# Substitutions in a minibinder against a DUF2726 domain-containing protein

The target, a DUF2726 domain-containing protein from a Verrucomicrobiota bacterium: MEVALKLYFRRKFLLSKPEKYFYNILREVFATHTILAKVRLADLVDANRGHPNWQANFNRICSKHIDFVICDAWLCPVVAVELDGSSHKRPDRQHRDKLVDQILEEASLQIVHIPLQRRYFHKEIRQLLLPKLAPSQLL

The starting binder, 93 residues long: MVSIKELLDRLEEEFVSKAKTEKDKKDVREFFKDLRPVFLKYAPKQKFSKKEVKKIAKEAKKILKQPGSMELKAMRMARALAKFILEKEKKKQ

Folding the sequences together gives this model.
Amino acid sequence: MEVALKLYFRRKFLLSKPEKYFYNILREVFATHTILAKVRLADLVDANRGHPNWQANFNRICSKHIDFVICDAWLCPVVAVELDGSSHKRPDRQHRDKLVDQILEEASLQIVHIPLQRRYFHKEIRQLLLPKLAPSQLL
Amino acid sequence: MVSIKELLDRLEEEFVSKAKTEKDKKDVREFFKDLRPVFLKYAPKQKFSKKEVKKIAKEAKKILKQPGSMELKAMRMARALAKFILEKEKKKQ
């Protein structure tokens, strides 16, 4: 096989420094769960192919990501978590957030928006997330 | 018969009684406050026999003897209770 032309790609960090800090908080609060980061919306939900607007609905999910997904022992998603920074106040971001919230609610996957902060107390994150779970989702 | 609410109250007090500091007692109470909706929304009418309560109490004592923070032990208890309730429901089917 011939050596291919260089395509000029470089590795990047998956999570920003604030996102990595928040990830570690989630991991400590949910030590018995799996925490996934940067999950494509199209990997969490599917568009109903029988619906007349299937293509438009699929287009809505194919380019969007969820910041964090808490999964049970079977790697089933139990709750989605969005870490909202300052860009959250922009009108286009608020429209995107409402759409994502509706999509996940239709798929019966809860979503929680948490403001980006300099510090988090573990109990605050637990209070926002733990009460939303069913007993099977603690496993 | 013992309700799910009363069972949670009894478990909370057992964990508080084993906490050595006021901070740990407060942490246990706050954990159980956050935990209650998980079970009360799911099975608000769930009842437990004396035999079932004794079995759950034995498991709580076992968990409390393990190493770790009171918060970790409380999470382990929450998981054990969830497992017990789900198995109990499967046997009723």

The site combined a charged helical patch (target K123 and R126), a largely nonpolar stretch from L130 to L139, and a loop around T32. The binder faced it with helices 2 and 4. From helix 2, E30 formed a salt bridge with target K123 and D34 with R126, while V38 nestled against the nonpolar stretch. From helix 4, E71 also paired with R126, and R79 reached T32 and L138.

Nothing was measured in a lab: every structure was a prediction, and every outcome was judged from the computed interface.

## Round 1: L to V at position 35, R to V at 79, K to R at 83

Predicted binding was much weaker than for the starting design, and the binder could not be placed reliably. Its R79 had hydrogen-bonded to the backbone of target L138, which a valine side chain cannot do. L35 and K83 had only grazed the target, but neither substitution could be ruled out as a cause.

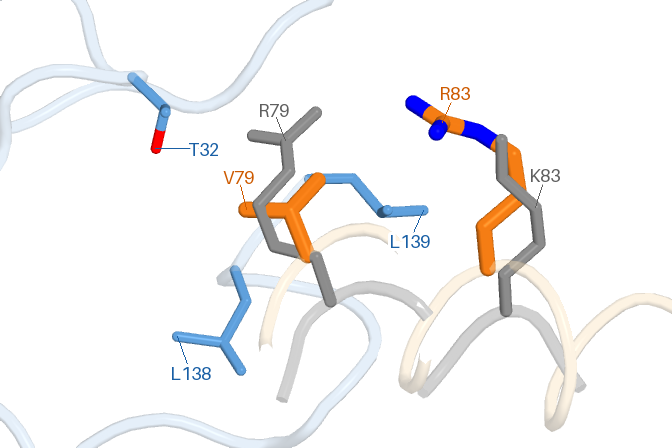
R to V at 79 and K to R at 83 near target T32, L138 and L139, with old side chains gray, new ones orange and target residues blue. Here and below, any dashes link polar atoms that lie close in one sampled model; the discussion ignores those that don't recur across predictions.

## Round 2: M to Q at position 75, R to K at 79

This pair was predicted to improve binding and became the running best. M75 had merely brushed target V29 and L130, whereas Q75 hydrogen-bonded to the backbone of E28, V29 and A31. Glutamine's amide can donate and accept hydrogen bonds, which suits exposed backbone where a helix ends.

K79 gave up arginine's contacts with T32 and L138 and lay against L139. Binder A82 also gained contact with L138, and L86 with L139. Either substitution, or both, could have produced the gain.

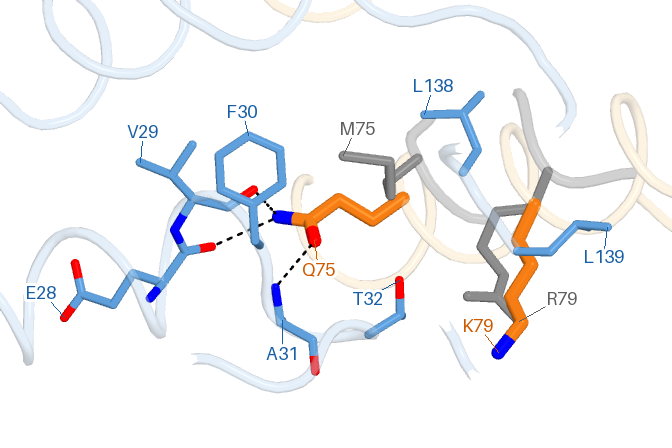
M to Q at 75 and R to K at 79, with target E28 to T32, L138 and L139.

## Round 3: D to S at position 34, V to L at 38

A large predicted loss followed. S34 rested against target R126 and L130 but, being uncharged, could not keep the salt bridge. L38 lost valine's contacts with L130 and P131, suggesting that a larger side chain need not fill this surface better.

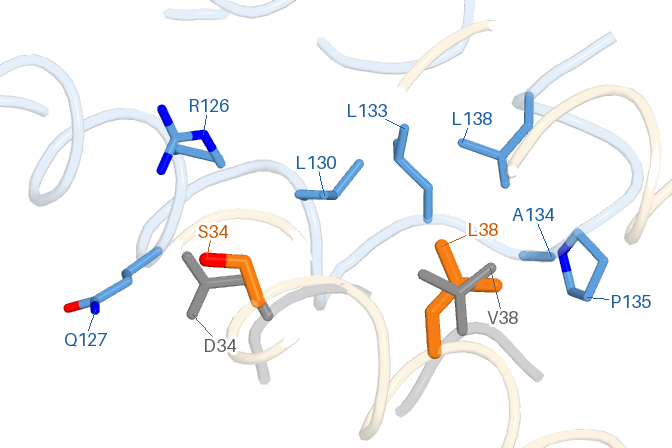
D to S at 34 and V to L at 38, with target R126, L130, P135 and L138.

## Round 4: D to N at position 34, Q to L at 75, L to G at 86

Predicted binding was far weaker, with no dependable placement. Asparagine removed the charge that paired with target R126, leucine the amide that bonded to the backbone, and glycine the side chain lying against S136 and L139. Any of these might have sufficed.

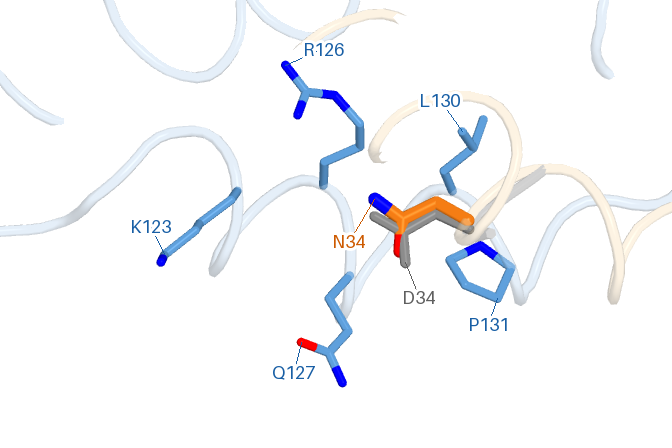
D to N at 34, with target R126, Q127 and P131.

## Round 5: D to E at position 34, R to L at 76

These substitutions were predicted to impair binding sharply. E34 kept the salt bridge to target R126, and position 76 still skimmed T32. However, position 34 lost contact with P131, V38 lost L130, and binder K23 came near the like-charged target K123. The longer acid may have nudged helix 2 out of place.

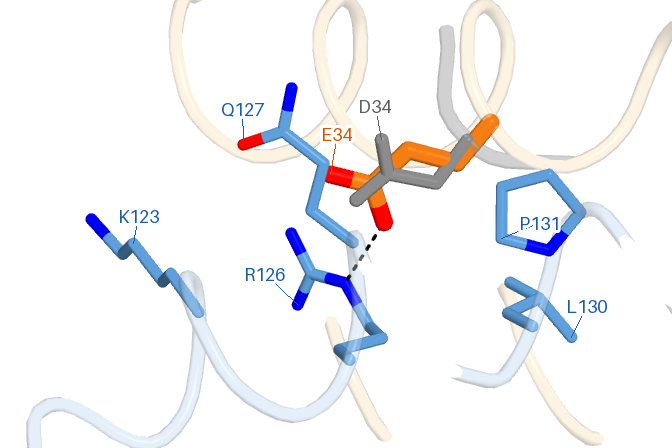
D to E at 34, with target K123, R126 and P131.

## Round 6: F to Y at position 31, Y to H at 42, E to S at 71

Predicted binding was stronger, and this design became the running best. Y31 kept an aromatic ring against target R126 and L130, while the smaller H42 touched A134 as well as P135. S71 surrendered a salt bridge to R126 and only grazed E28, so that bridge appeared dispensable here. The contacts did not single out a source of the gain.

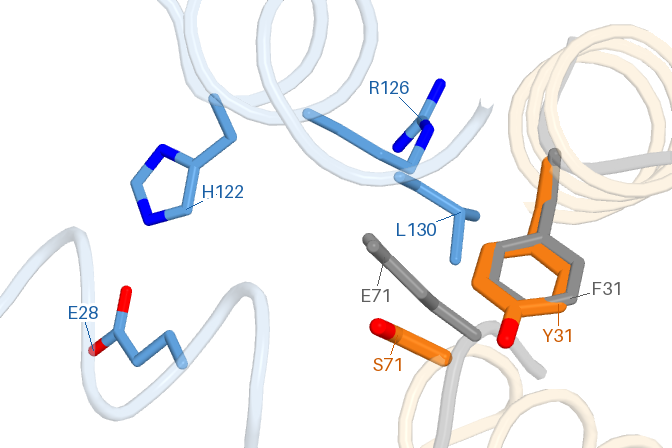
F to Y at 31 and E to S at 71, with target E28, R126 and L130.

## Round 7: L to I at position 72, K to L at 79

The result was a large predicted loss. L79 touched target T32 as well as L139, and I72 remained marginal, near A31. These contacts did not explain the drop.

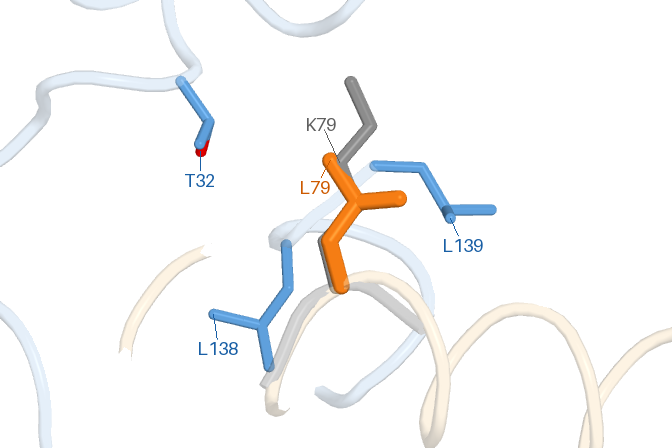
K to L at 79, with target T32, L138 and L139.

## Round 8: Y to R at position 31, D to E at 34, S to E at 71

Predicted binding was much weaker, and the binder's position became uncertain. Arginine replaced the ring beside target R126 with a positive charge, inviting repulsion, though the longer acid at 34 was also a suspect.

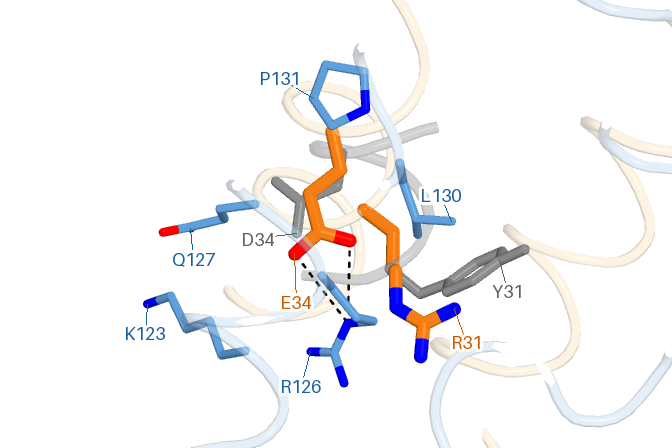
Y to R at 31 and D to E at 34, with target R126, Q127 and L130.

## Round 9: D to N at position 34, L to I at 35, R to Q at 76

This set was predicted to impair binding severely. N34 left target R126 and lay loosely near P135 and S136, while I35 and Q76 made no lasting contact. V38 lost L130 and P131, and Q75 lost its bond to V29. The binder had apparently slid, perhaps for want of the salt bridge.

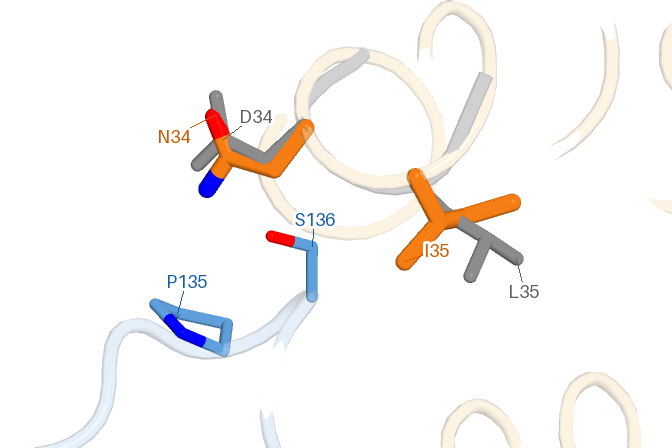
D to N at 34 and L to I at 35 near target P135 and S136, with the old binder laid onto the new pose.

## Round 10: L to F at position 35, Q to H at 75, L to F at 86

The prediction was a large loss, with no reliable arrangement of the complex. Histidine can hydrogen-bond, but its rigid ring may not reach the backbone groups that glutamine did. The phenylalanines may also have crowded their surroundings.

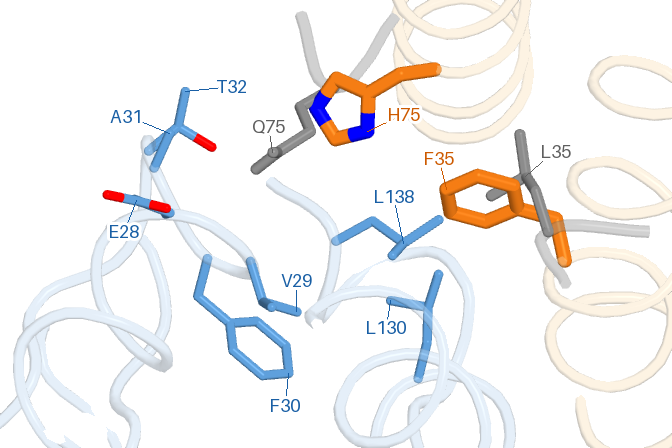
Q to H at 75 and L to F at 35, with target E28 to T32, L130 and L138.

## Round 11: E to Q at position 30, L to D at 72, R to Y at 76

Predicted binding was weaker, although Y76 sat more closely against target T32 than arginine had. Q30 and D72 stayed peripheral. Removing a negative charge near target K123 and R126 may have cost something, but the contacts gave no clear explanation.

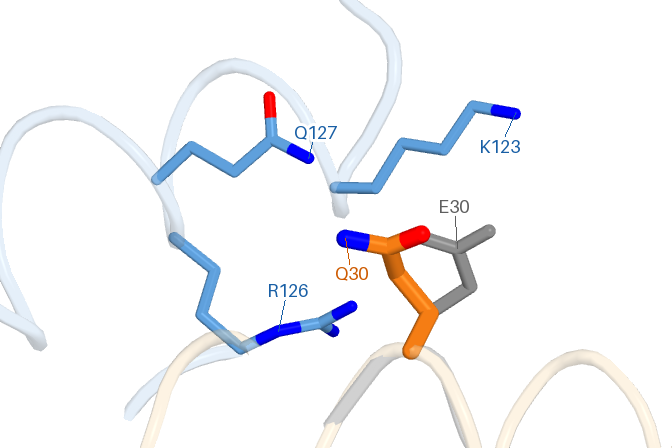
E to Q at 30, with target K123, R126 and Q127.

## Round 12: H to Y at position 42, E to D at 52, Q to Y at 75

Predicted binding fell steeply, and no trustworthy pose emerged. Position 52 had no lasting target contact, and Y42 had been accommodated in earlier designs. Suspicion therefore fell mainly on Y75, a bulky ring replacing the amide that bonded to target backbone.

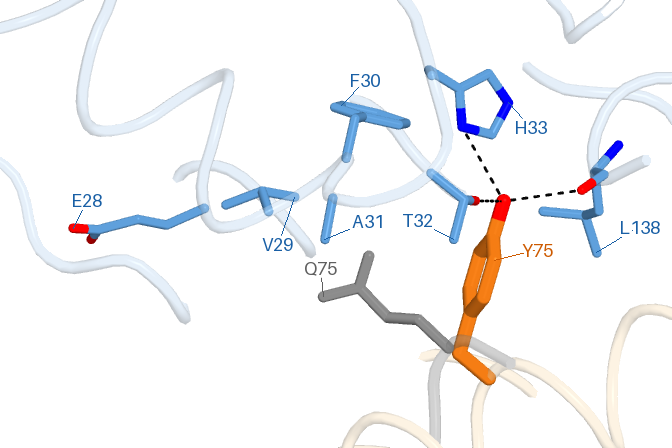
Q to Y at 75, with target E28 to H33 and L138.

## Round 13: L to F at position 35, K to F at 79

This pair brought a large predicted loss and an uncertain placement. L35 had lightly touched target L130 and L138, and K79 had lain along L139. Nonpolar neighbours do not guarantee room for a ring, and either phenylalanine may have fitted poorly.

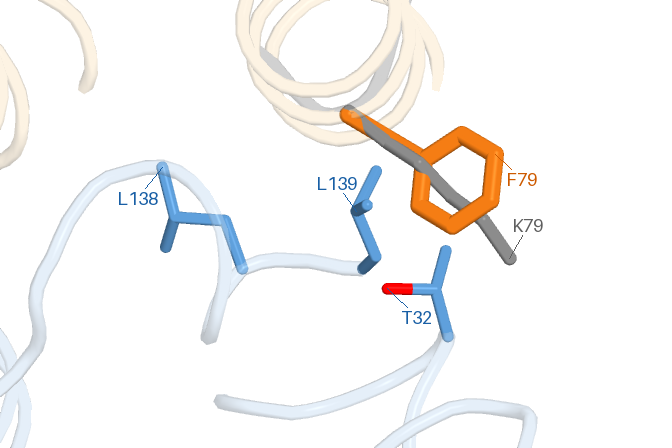
K to F at 79, with target T32, L138 and L139.

## Round 14: D to G at position 34, K to E at 83, L to A at 86

Predicted binding was far weaker. G34 lost the salt bridge to target R126, A86 no longer reached S136 or L139, and V38 lost P131. E83 stayed marginal. Besides removing contacts, glycine may have destabilized helix 2.

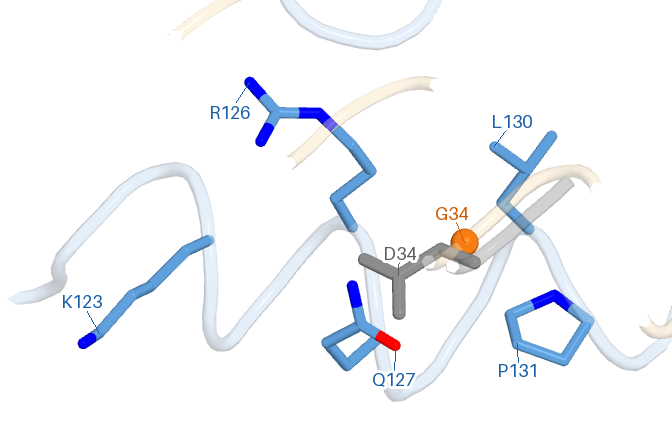
D to G at 34, with target R126, L130 and P131.

## Round 15: D to E at position 34, K to E at 79

These changes were predicted to impair binding greatly, leaving the pose unresolved. Glutamate again lengthened the partner of target R126, and it reversed the charge beside L139. Their effects could not be separated.

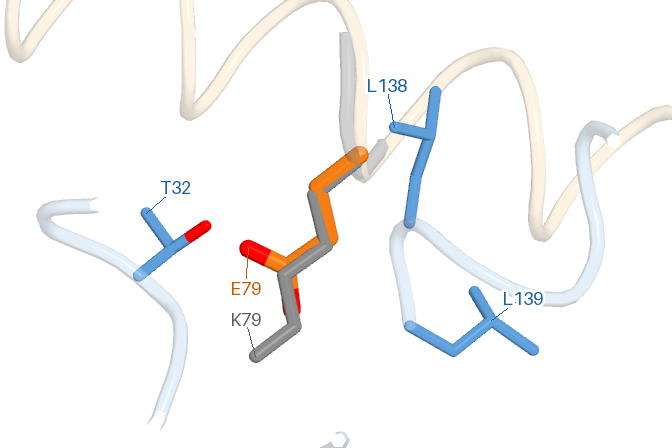
K to E at 79 near target T32, L138 and L139, with the variant laid onto the earlier design's pose.

## Round 16: E to D at position 30, K to N at 83

Predicted binding was essentially unchanged, so the running best stood. D30 formed a salt bridge with target K123, but binder K26 also came close to that lysine, possibly offsetting it. N83, like K83, only skimmed L139.

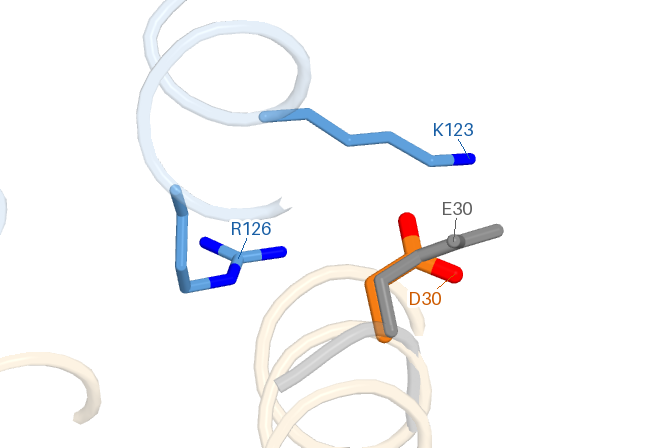
E to D at 30, with target K123 and R126.

## Round 17: Y to F at position 31, H to Y at 42, K to R at 79

Restoring these starting residues gave a large predicted loss. R79 added contact with target T32, binder K83 settled against L139, and Y42 kept A134 and P135. But F31 lost L130, P37 lost P131, and V38 lost P131 and L133. Helix 2's fit seemed to matter more than the added contacts on helix 4.

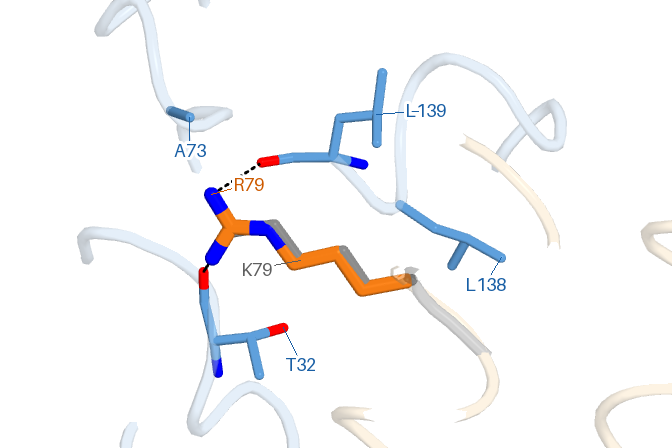
K to R at 79, with target T32, L138 and L139.

## Round 18: L to D at position 35, Q to F at 75, L to S at 86

Predicted binding was much weaker, with no credible placement. D35 put a charge where leucine had bordered target L130 and L138, F75 could not make glutamine's hydrogen bonds, and S86 offered little nonpolar surface to L139.

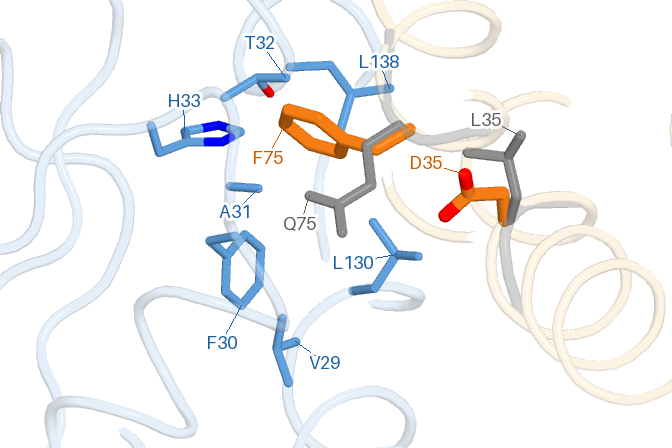
Q to F at 75 and L to D at 35 near target V29, A31, L130 and L138, with the variant laid onto the earlier design's pose.

## Round 19: E to N at position 30, Y to Q at 31, Q to Y at 75

A large predicted loss resulted, and the pose was again unreliable. Q31 removed the ring against target R126 and L130, Y75 displaced the backbone-bonding amide, and N30 dropped a charge near K123. Each could have contributed.

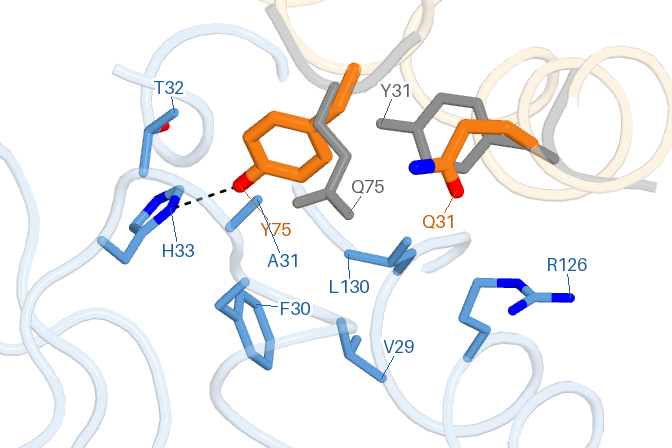
Q to Y at 75 and Y to Q at 31, with target V29, A31, R126 and L130.

## What this target wants from a binder

The best design overall came from round 6: MVSIKELLDRLEEEFVSKAKTEKDKKDVREYFKDLRPVFLKHAPKQKFSKKEVKKIAKEAKKILKQPGSMSLKAQRMAKALAKFILEKEKKKQ

It carried Q75 and K79 from round 2, plus Y31, H42 and S71. Its interface was modelled with confidence, and its predicted binding was far stronger than the starting design's.

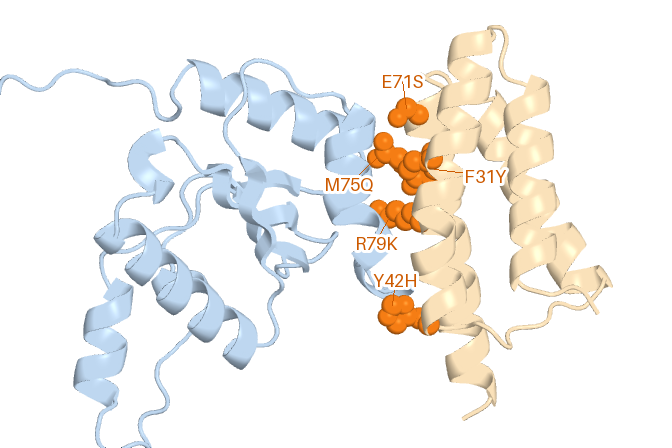
The final complex, with the target pale blue, the binder pale orange and side chains that differ from the start as orange spheres.

On helix 2, the predictions favored a short acid, D34, paired with target R126, and an aromatic ring, Y31, against R126 and L130. Compact V38 covered the nonpolar stretch from L130 to L138, supported by P37, F39 and H42. On helix 4, they favored an amide, Q75, for the backbone of target E28, V29 and A31, with K79, A82 and L86 lying along the target's end, from P135 to L139.

The predictions argued against neutralizing or lengthening D34, putting rings or leucine at 75, shrinking L86, and replacing Y31, L35 or K79. Positions 30 and 83 tolerated at least modest changes. Because substitutions always came in groups, these preferences were inferred from recurring patterns, and an added contact alone was no assurance of a predicted gain.